Substitutions in a nanobody facing the C-terminal helix and tail of a MarR-type protein

The target is an HTH marR-type domain-containing protein, a member of a family best known for DNA-binding transcriptional regulators. The site considered here poses a mixed chemical problem. Its helices present greasy side chains, but arginines, a lysine and a glutamate stand among them, and a glycine-rich tail runs alongside. A binder has to cover the greasy parts without burying a charge that lacks a partner. The binder is a nanobody, a single antibody domain that reaches its target mainly through three loops, CDR1 to CDR3. Everything below, the structures and the binding outcomes alike, is computed by a predictive model; nothing has been measured in an assay.

Target sequence: MPDSSTQSPVSSLSTYQMNDSVGYLMSRVKSVMTNLVTQRTQEELGITGTQASMLFMIAVGKCSTAAELAREYGIDASAVTRLLDRVEKRGLLSRVRSIEDRRVVRLELTDEGRALAERLPPIFRSVLDQVLDGFTPEEVGFLKSMLRRILSNYCETAGGSIT

Starting nanobody: QVQLVESGGGLVQAGGSLRLSCTASGRGFRLIKTAWFRQAPGKERDRVSAIYAVPPGTWYHDSVKGRFTISRDNAKNTVYLQMNSLKPEDTAVYYCAAVYEDLEELFTLRLYWGQGTQVTVSS

A model of the two together, with the target as the first chain:
Amino acid sequence: MPDSSTQSPVSSLSTYQMNDSVGYLMSRVKSVMTNLVTQRTQEELGITGTQASMLFMIAVGKCSTAAELAREYGIDASAVTRLLDRVEKRGLLSRVRSIEDRRVVRLELTDEGRALAERLPPIFRSVLDQVLDGFTPEEVGFLKSMLRRILSNYCETAGGSIT
Amino acid sequence: QVQLVESGGGLVQAGGSLRLSCTASGRGFRLIKTAWFRQAPGKERDRVSAIYAVPPGTWYHDSVKGRFTISRDNAKNTVYLQMNSLKPEDTAVYYCAAVYEDLEELFTLRLYWGQGTQVTVSS
């Protein structure tokens, strides 16, 4: 008598429509944008797009610790530390112990790091202009609204705010 | 900070109607959506309906489609849930919840809850 593996031609893998998946499309768009940013930041600034993004988050005040960056990027703190070690060796940031809690290490940009971060918005804008070429302002607005709607569903189901 | 205040709950006989209101106060925020949830004793909190700000749109749980209607009055900063043809199964504490984008703090979405209002449907 055959077991279920010989009689079950329908598999969850074969019925999943990956090309039409919102999740897959979003992952591919993120990957393409990261690659485009990295091409520019590697050539012009000597850092990867992920490192650039982290410096930008520090520069604008969104993140100030490795733990905050880990949450922002969905990776563990050791991966953040490794990525930032090369940035620190370049003299772009420093680790400073918190006055309020000496066990907390804060990330601060050096003067060179801040100057480099100031060069990032034009690069980000250039990549966005490229990938959004031919979109109308209304289409871009609609896209932003849909992305915010997805995030709002996460707030409800995960029981919290996104900070 | 946003505060949400619900009103309009109460006791009603089966087949009756109630209109819940959820009024928001606060500034420095952009509304993304408002939703109504309900929680009966001993049960998990379930999403009943939602209304989205941009683009406008509504969503209803299958158990309330055709009986409940969600709407928004922008001038009053108030979302309504019109509940018709009420059944004993609709008995629960109803909560409004809203997700806002904080315009004063970068990259921040915030979820706010009201205190809840009791709806009791007697047979």

Residues are numbered sequentially along each chain as shown, not by an antibody scheme. In the starting model, the binder's Lys33 (CDR1) forms a salt bridge with the target's Glu156 and hydrogen bonds to Ser152 and Asn153, while framework Arg47 also pairs with Glu156. Glu101 (CDR3) pairs with the target's Arg148. Arg30 (CDR1) sits near that same arginine, like charge facing like. Pro55 (CDR2) lies against the target's Phe142 and Met146, and CDR3 supplies a row of greasy side chains. This design is the first baseline.

Step 1 makes three substitutions: isoleucine in place of Arg30, isoleucine in place of Leu106 and glutamate in place of Leu111. The triple variant is predicted to bind far worse, and the baseline stands. Before the change, Leu106 packs against the target's Val60, and Leu111 against Cys155 and Gly159. Afterwards the model settles on no reliable placement for any of the three. An acid where leucine met a largely nonpolar surface may contribute, but the substitutions came together and the loss cannot be assigned.

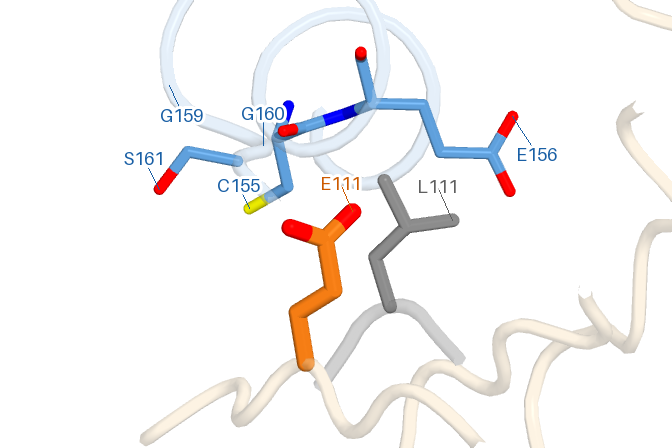
Glutamate in place of the binder's Leu111, with the old side chain in gray, the new one in orange and the target's Cys155, Glu156, Gly159, Gly160 and Ser161 in blue. Each close-up shows one of several predicted models, with close polar atoms joined by dashes; the text follows the consensus of the predictions, so the two can differ.

Step 2 combines aspartate in place of Arg30 with isoleucine in place of both Val99 and Leu109. Predicted affinity is essentially unchanged, so the baseline is kept. Asp30 makes no steady contact, although it removes the like charge near the target's Arg148. Ile99 still packs on Ser152 but meets Glu156 instead of Cys155; Ile109 keeps Leu151, Cys155 and its backbone pairing with Ile162. Isoleucine is as greasy as the residues it replaces, which probably explains why so much contact survives.

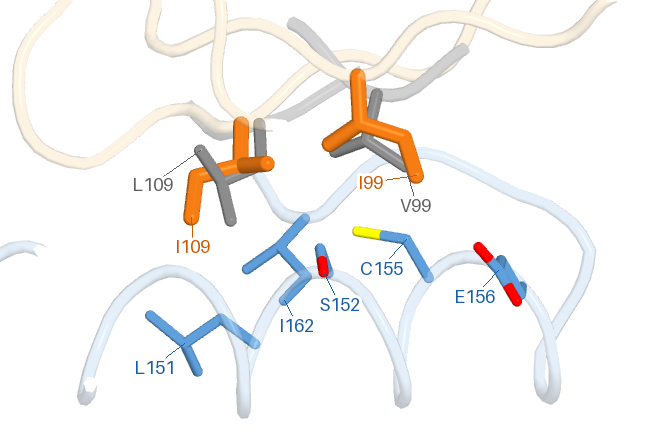
Isoleucine in place of the binder's Leu109 and Val99, near the target's Leu151, Ser152, Cys155, Glu156 and Ile162.

Step 3 puts proline in place of Phe107 in CDR3. The variant comes out behind in the prediction and is not carried forward. Phe107 packs on the target's Lys62, whereas Pro107 has no dependable position in the model. Proline's side chain is tied back to its own backbone, and that stiffness may not suit the loop here.

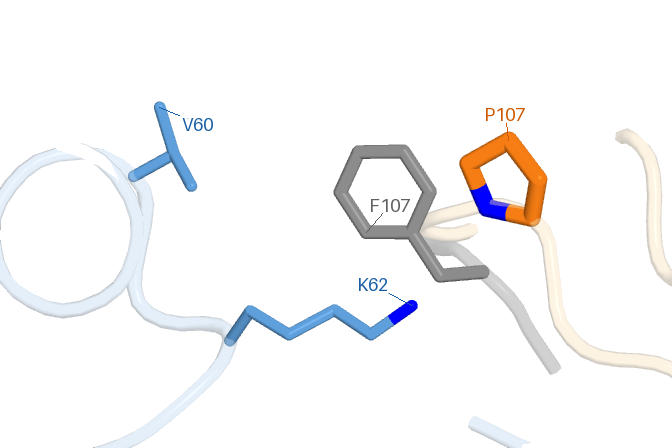
Proline in place of the binder's Phe107, with the target's Val60 and Lys62.

Step 4 tests asparagine in place of Val54 in CDR2. The prediction shows no real difference, and the baseline remains. Both residues make the same hydrogen bond to the target's Ser145. That bond comes from the binder's backbone, so it can outlast a change of side chain, and the polar asparagine appears to add nothing of its own.

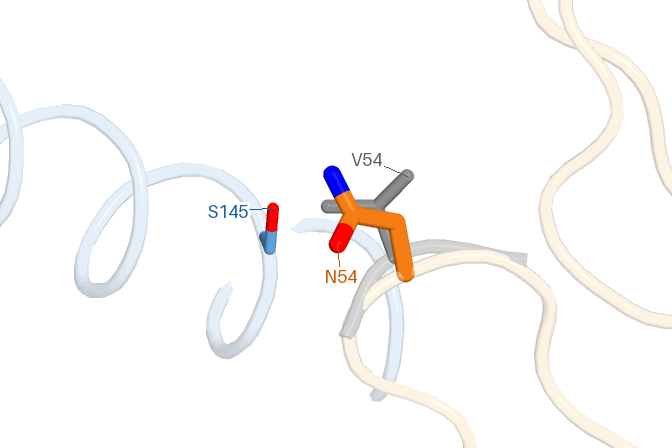
Asparagine in place of the binder's Val54, beside the target's Ser145.

Step 5 returns to position 107, with leucine in place of Phe107. Predicted binding is stronger, and Leu107 is carried into the baseline. Phenylalanine packs on the target's Lys62 alone; leucine packs on Lys62 and also on Met57. A flexible, nonaromatic greasy side chain may simply fit beside the methionine better than a flat ring.

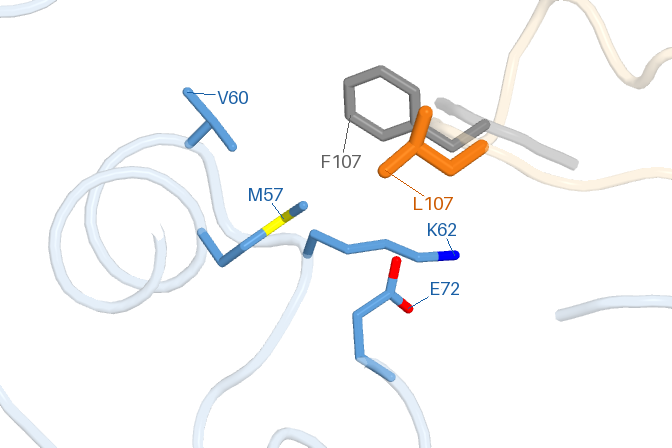
Leucine in place of the binder's Phe107, with the target's Met57, Val60, Lys62 and Glu72.

Step 6 brings histidine in place of Arg30, valine in place of Pro55 and glutamate in place of Pro56. The combination is predicted to bind far worse, and none of it is kept. Pro55 had packed on the target's Phe142 and Met146 and formed a backbone hydrogen bond to Arg149; Pro56 had no steady contact. In the variant all three positions lack a trustworthy placement. Losing the Pro55 contacts is a plausible cause, though the three changes cannot be separated.

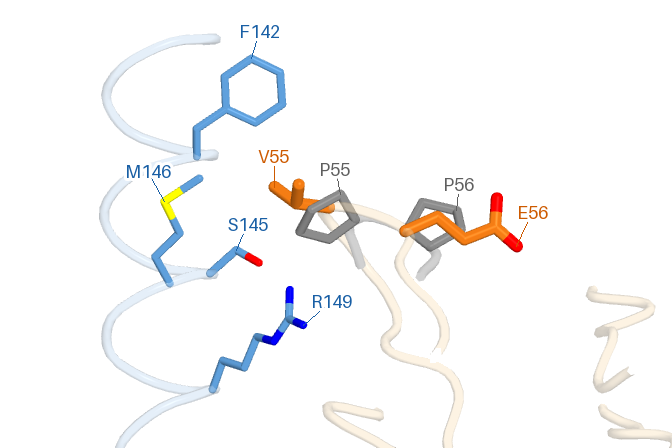
Valine in place of the binder's Pro55 and glutamate in place of Pro56, near the target's Phe142, Ser145, Met146 and Arg149.

Step 7 substitutes alanine for Leu111. Predicted affinity falls, and leucine stays. In the current baseline Leu111 packs on the target's Gly160, with a backbone hydrogen bond to Ser161. Ala111 touches Cys155 instead and pairs through its backbone with Gly160, while Leu107 loses Met57. The smaller side chain probably covers less of the greasy surface, even with a backbone bond still in place.

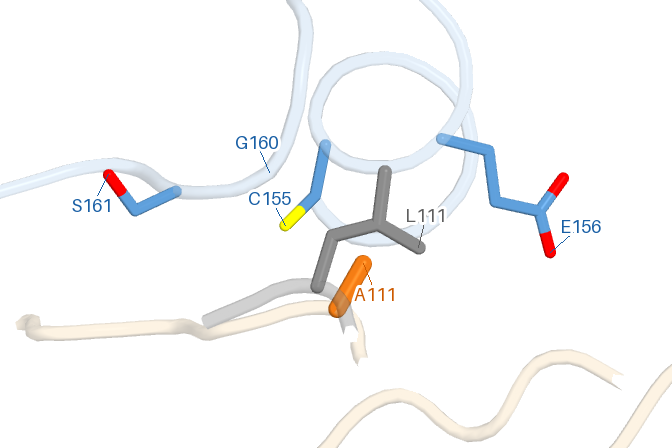
Alanine in place of the binder's Leu111, with the target's Cys155, Glu156, Gly160 and Ser161.

Step 8 places glutamate at position 109, in place of Leu109. The variant is predicted to bind far worse, and the baseline does not move. Leu109 lies against the target's Leu151, Cys155 and Ile162, and its backbone pairs with Ile162. With glutamate, no credible pose emerges. Here a single substitution carries the whole loss, and the likely reason is a negative charge set among nonpolar neighbors.

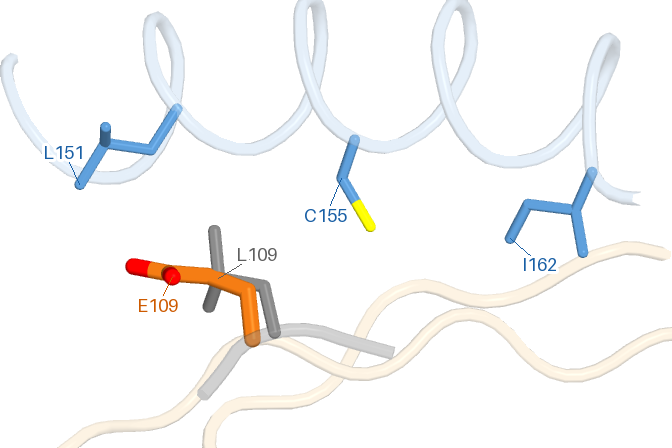
Glutamate in place of the binder's Leu109, facing the target's Leu151, Cys155 and Ile162.

Step 9 revisits CDR2 with phenylalanine in place of Val54. This variant comes out ahead in the prediction, and Phe54 joins Leu107 in the baseline. Val54 only grazes the target's Ser145 in the current model. Phe54 packs on both Ser145 and Phe142, with a backbone hydrogen bond to Ser145. Its larger aromatic side chain probably gains by reaching the target's own phenylalanine, something the small valine did not do.

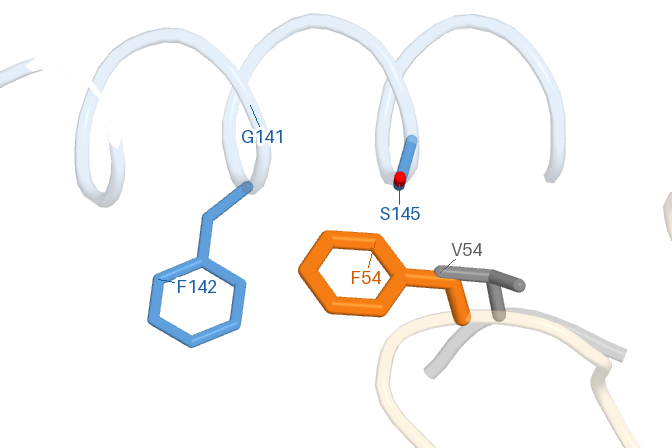
Phenylalanine in place of the binder's Val54, with the target's Gly141, Phe142 and Ser145.

Step 10 tries phenylalanine in place of Leu106. It is predicted to bind worse, so Leu106 is retained. Leucine had packed on the target's Val60 and Lys62; phenylalanine keeps only the backbone hydrogen bond to Lys62. Nearby, Leu107 gives up Met57 and Lys62, and Leu111 its bond to Ser161. The bulkier ring seems poorly accommodated by the loop as it stands.

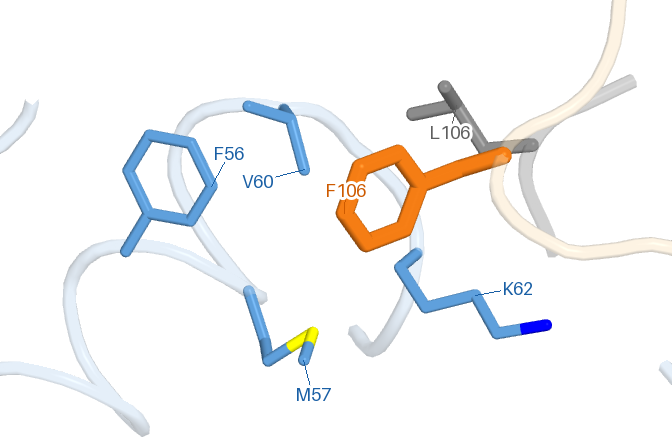
Phenylalanine in place of the binder's Leu106, with the target's Phe56, Met57, Val60 and Lys62.

Step 11 swaps Thr108 for serine. Predicted binding is weaker, and the threonine stays. Thr108 packs on the target's Thr163, while Ser108 only brushes Ile162 and Thr163. Leu107 also loses Met57 and Lys62, and Leu111 exchanges a bond to Ser161 for one to Gly160. Serine lacks threonine's methyl group, which may account for the thinner contact.

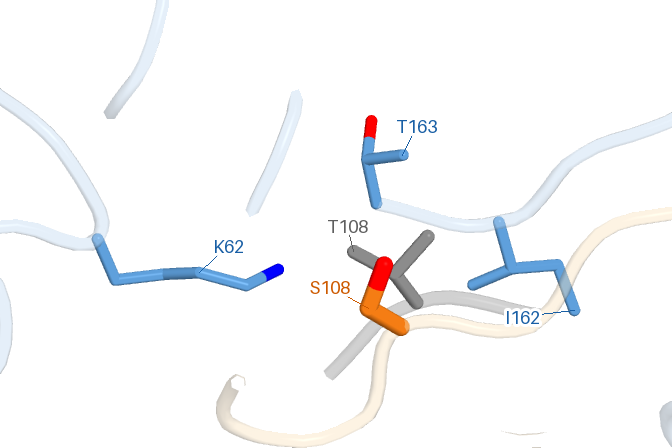
Serine in place of the binder's Thr108, with the target's Lys62, Ile162 and Thr163.

Step 12 introduces aspartate in place of Val99. The result is a large drop in predicted affinity, and the baseline is unchanged. Val99 packs on the target's Ser152 and Cys155; Asp99 cannot be placed with confidence. An acid here gives up greasy contact and brings a negative charge near the target's Glu156, a likely source of trouble.

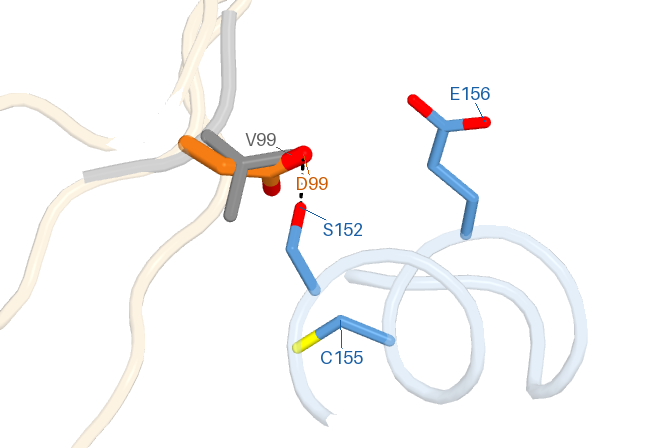
Aspartate in place of the binder's Val99, near the target's Ser152, Cys155 and Glu156.

Step 13 combines three CDR3 substitutions: lysine in place of Glu105, phenylalanine in place of Leu106 and glutamate in place of Arg110. The trio is predicted to bind better, and all three enter the baseline. Phe106 now packs on the target's Val60, Gly61 and Lys62. Lys105 has no steady contact, and Glu110 merely skims Gly160 and Ser161, where Arg110 had packed on Ser161. Leu111 gains Glu156 and a backbone pairing with Gly160, while Leu107 loses Met57 and Lys62. Phenylalanine alone at 106 did not help in step 10, so its partners appear to matter, though which one is unresolved.

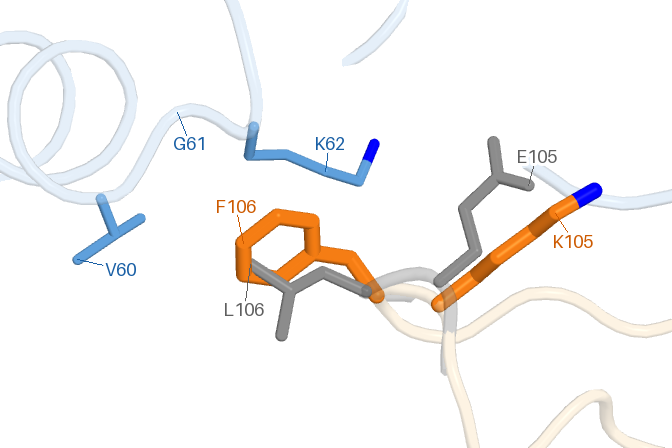
Phenylalanine in place of the binder's Leu106 and lysine in place of Glu105, with the target's Val60, Gly61 and Lys62.

Step 14 repeats serine in place of Thr108 on this new baseline. Once more the variant falls behind in the prediction, and threonine is kept. Both residues touch the target's Ile162 and Thr163 only lightly. Leu107 gains Leu151 and Phe106 loses Gly61, so the contacts do not clearly explain the result. The missing methyl group remains a possible reason.

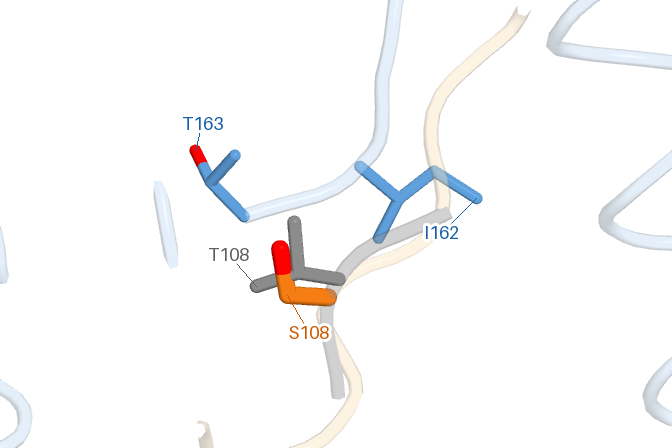
Serine in place of the binder's Thr108 on the later baseline, with the target's Ile162 and Thr163.

Step 15 sets alanine in place of Val99. It is predicted to bind worse, and valine remains. Val99 packs on the target's Ser152 and Cys155, but Ala99 scarcely reaches Ser152. Ile32 also loses Ser152, and Phe106 loses Gly61. Alanine is nonpolar too, so reduced size is the likelier problem.

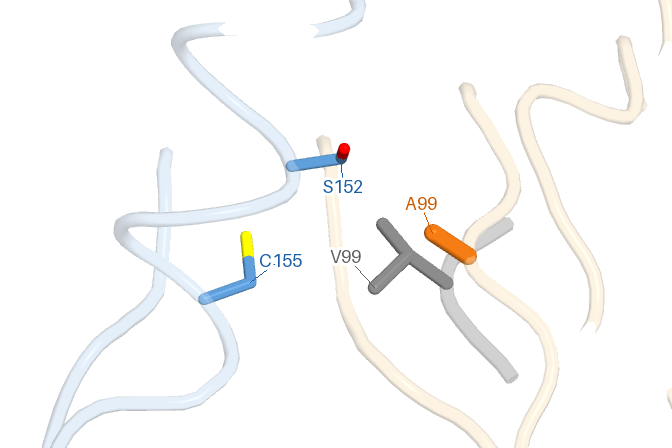
Alanine in place of the binder's Val99, with the target's Ser152 and Cys155.

The best design is therefore the baseline reached at step 13, with Phe54, Lys105, Phe106, Leu107 and Glu110. It is predicted to bind far better than the starting nanobody, though its modelled interface is only moderately certain.

Final nanobody: QVQLVESGGGLVQAGGSLRLSCTASGRGFRLIKTAWFRQAPGKERDRVSAIYAFPPGTWYHDSVKGRFTISRDNAKNTVYLQMNSLKPEDTAVYYCAAVYEDLEKFLTLELYWGQGTQVTVSS

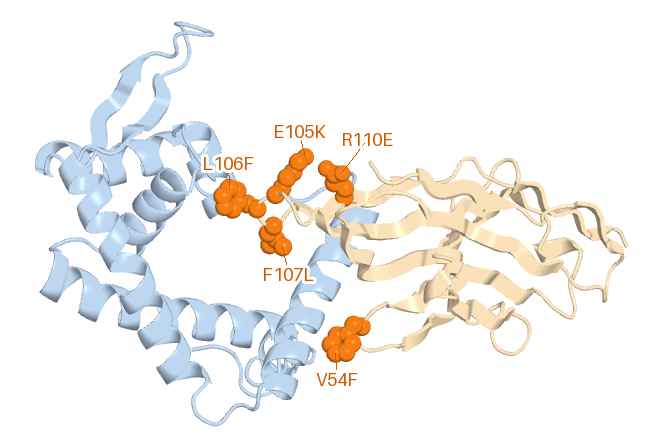
The whole final complex, with the target in pale blue, the binder in pale orange and the side chains that differ from the start as orange spheres.

What the predictions favor is a greasy CDR3 framed by well-paired charges. Position 99 wants a nonpolar side chain of at least valine's size: alanine is predicted to be worse and aspartate much worse, while isoleucine was neutral in company. Position 109 wants leucine or something similar, and an acid there is best avoided. Position 111 favors leucine over alanine; glutamate appeared only within a failing trio. Threonine is favored over serine at 108. At 107 leucine is preferred to phenylalanine and proline, although its contacts shift between models. Phenylalanine at 106 is favored only alongside Lys105 and Glu110. In CDR2, position 54 rewards a large aromatic side chain, and Pro55 looks worth keeping, though it was changed only in a group. Lys33 and Arg47, facing the target's Glu156, and Glu101, facing Arg148, were never varied; their charge pairing argues for leaving them alone. Arg30 remains an open question, since every replacement came with other changes.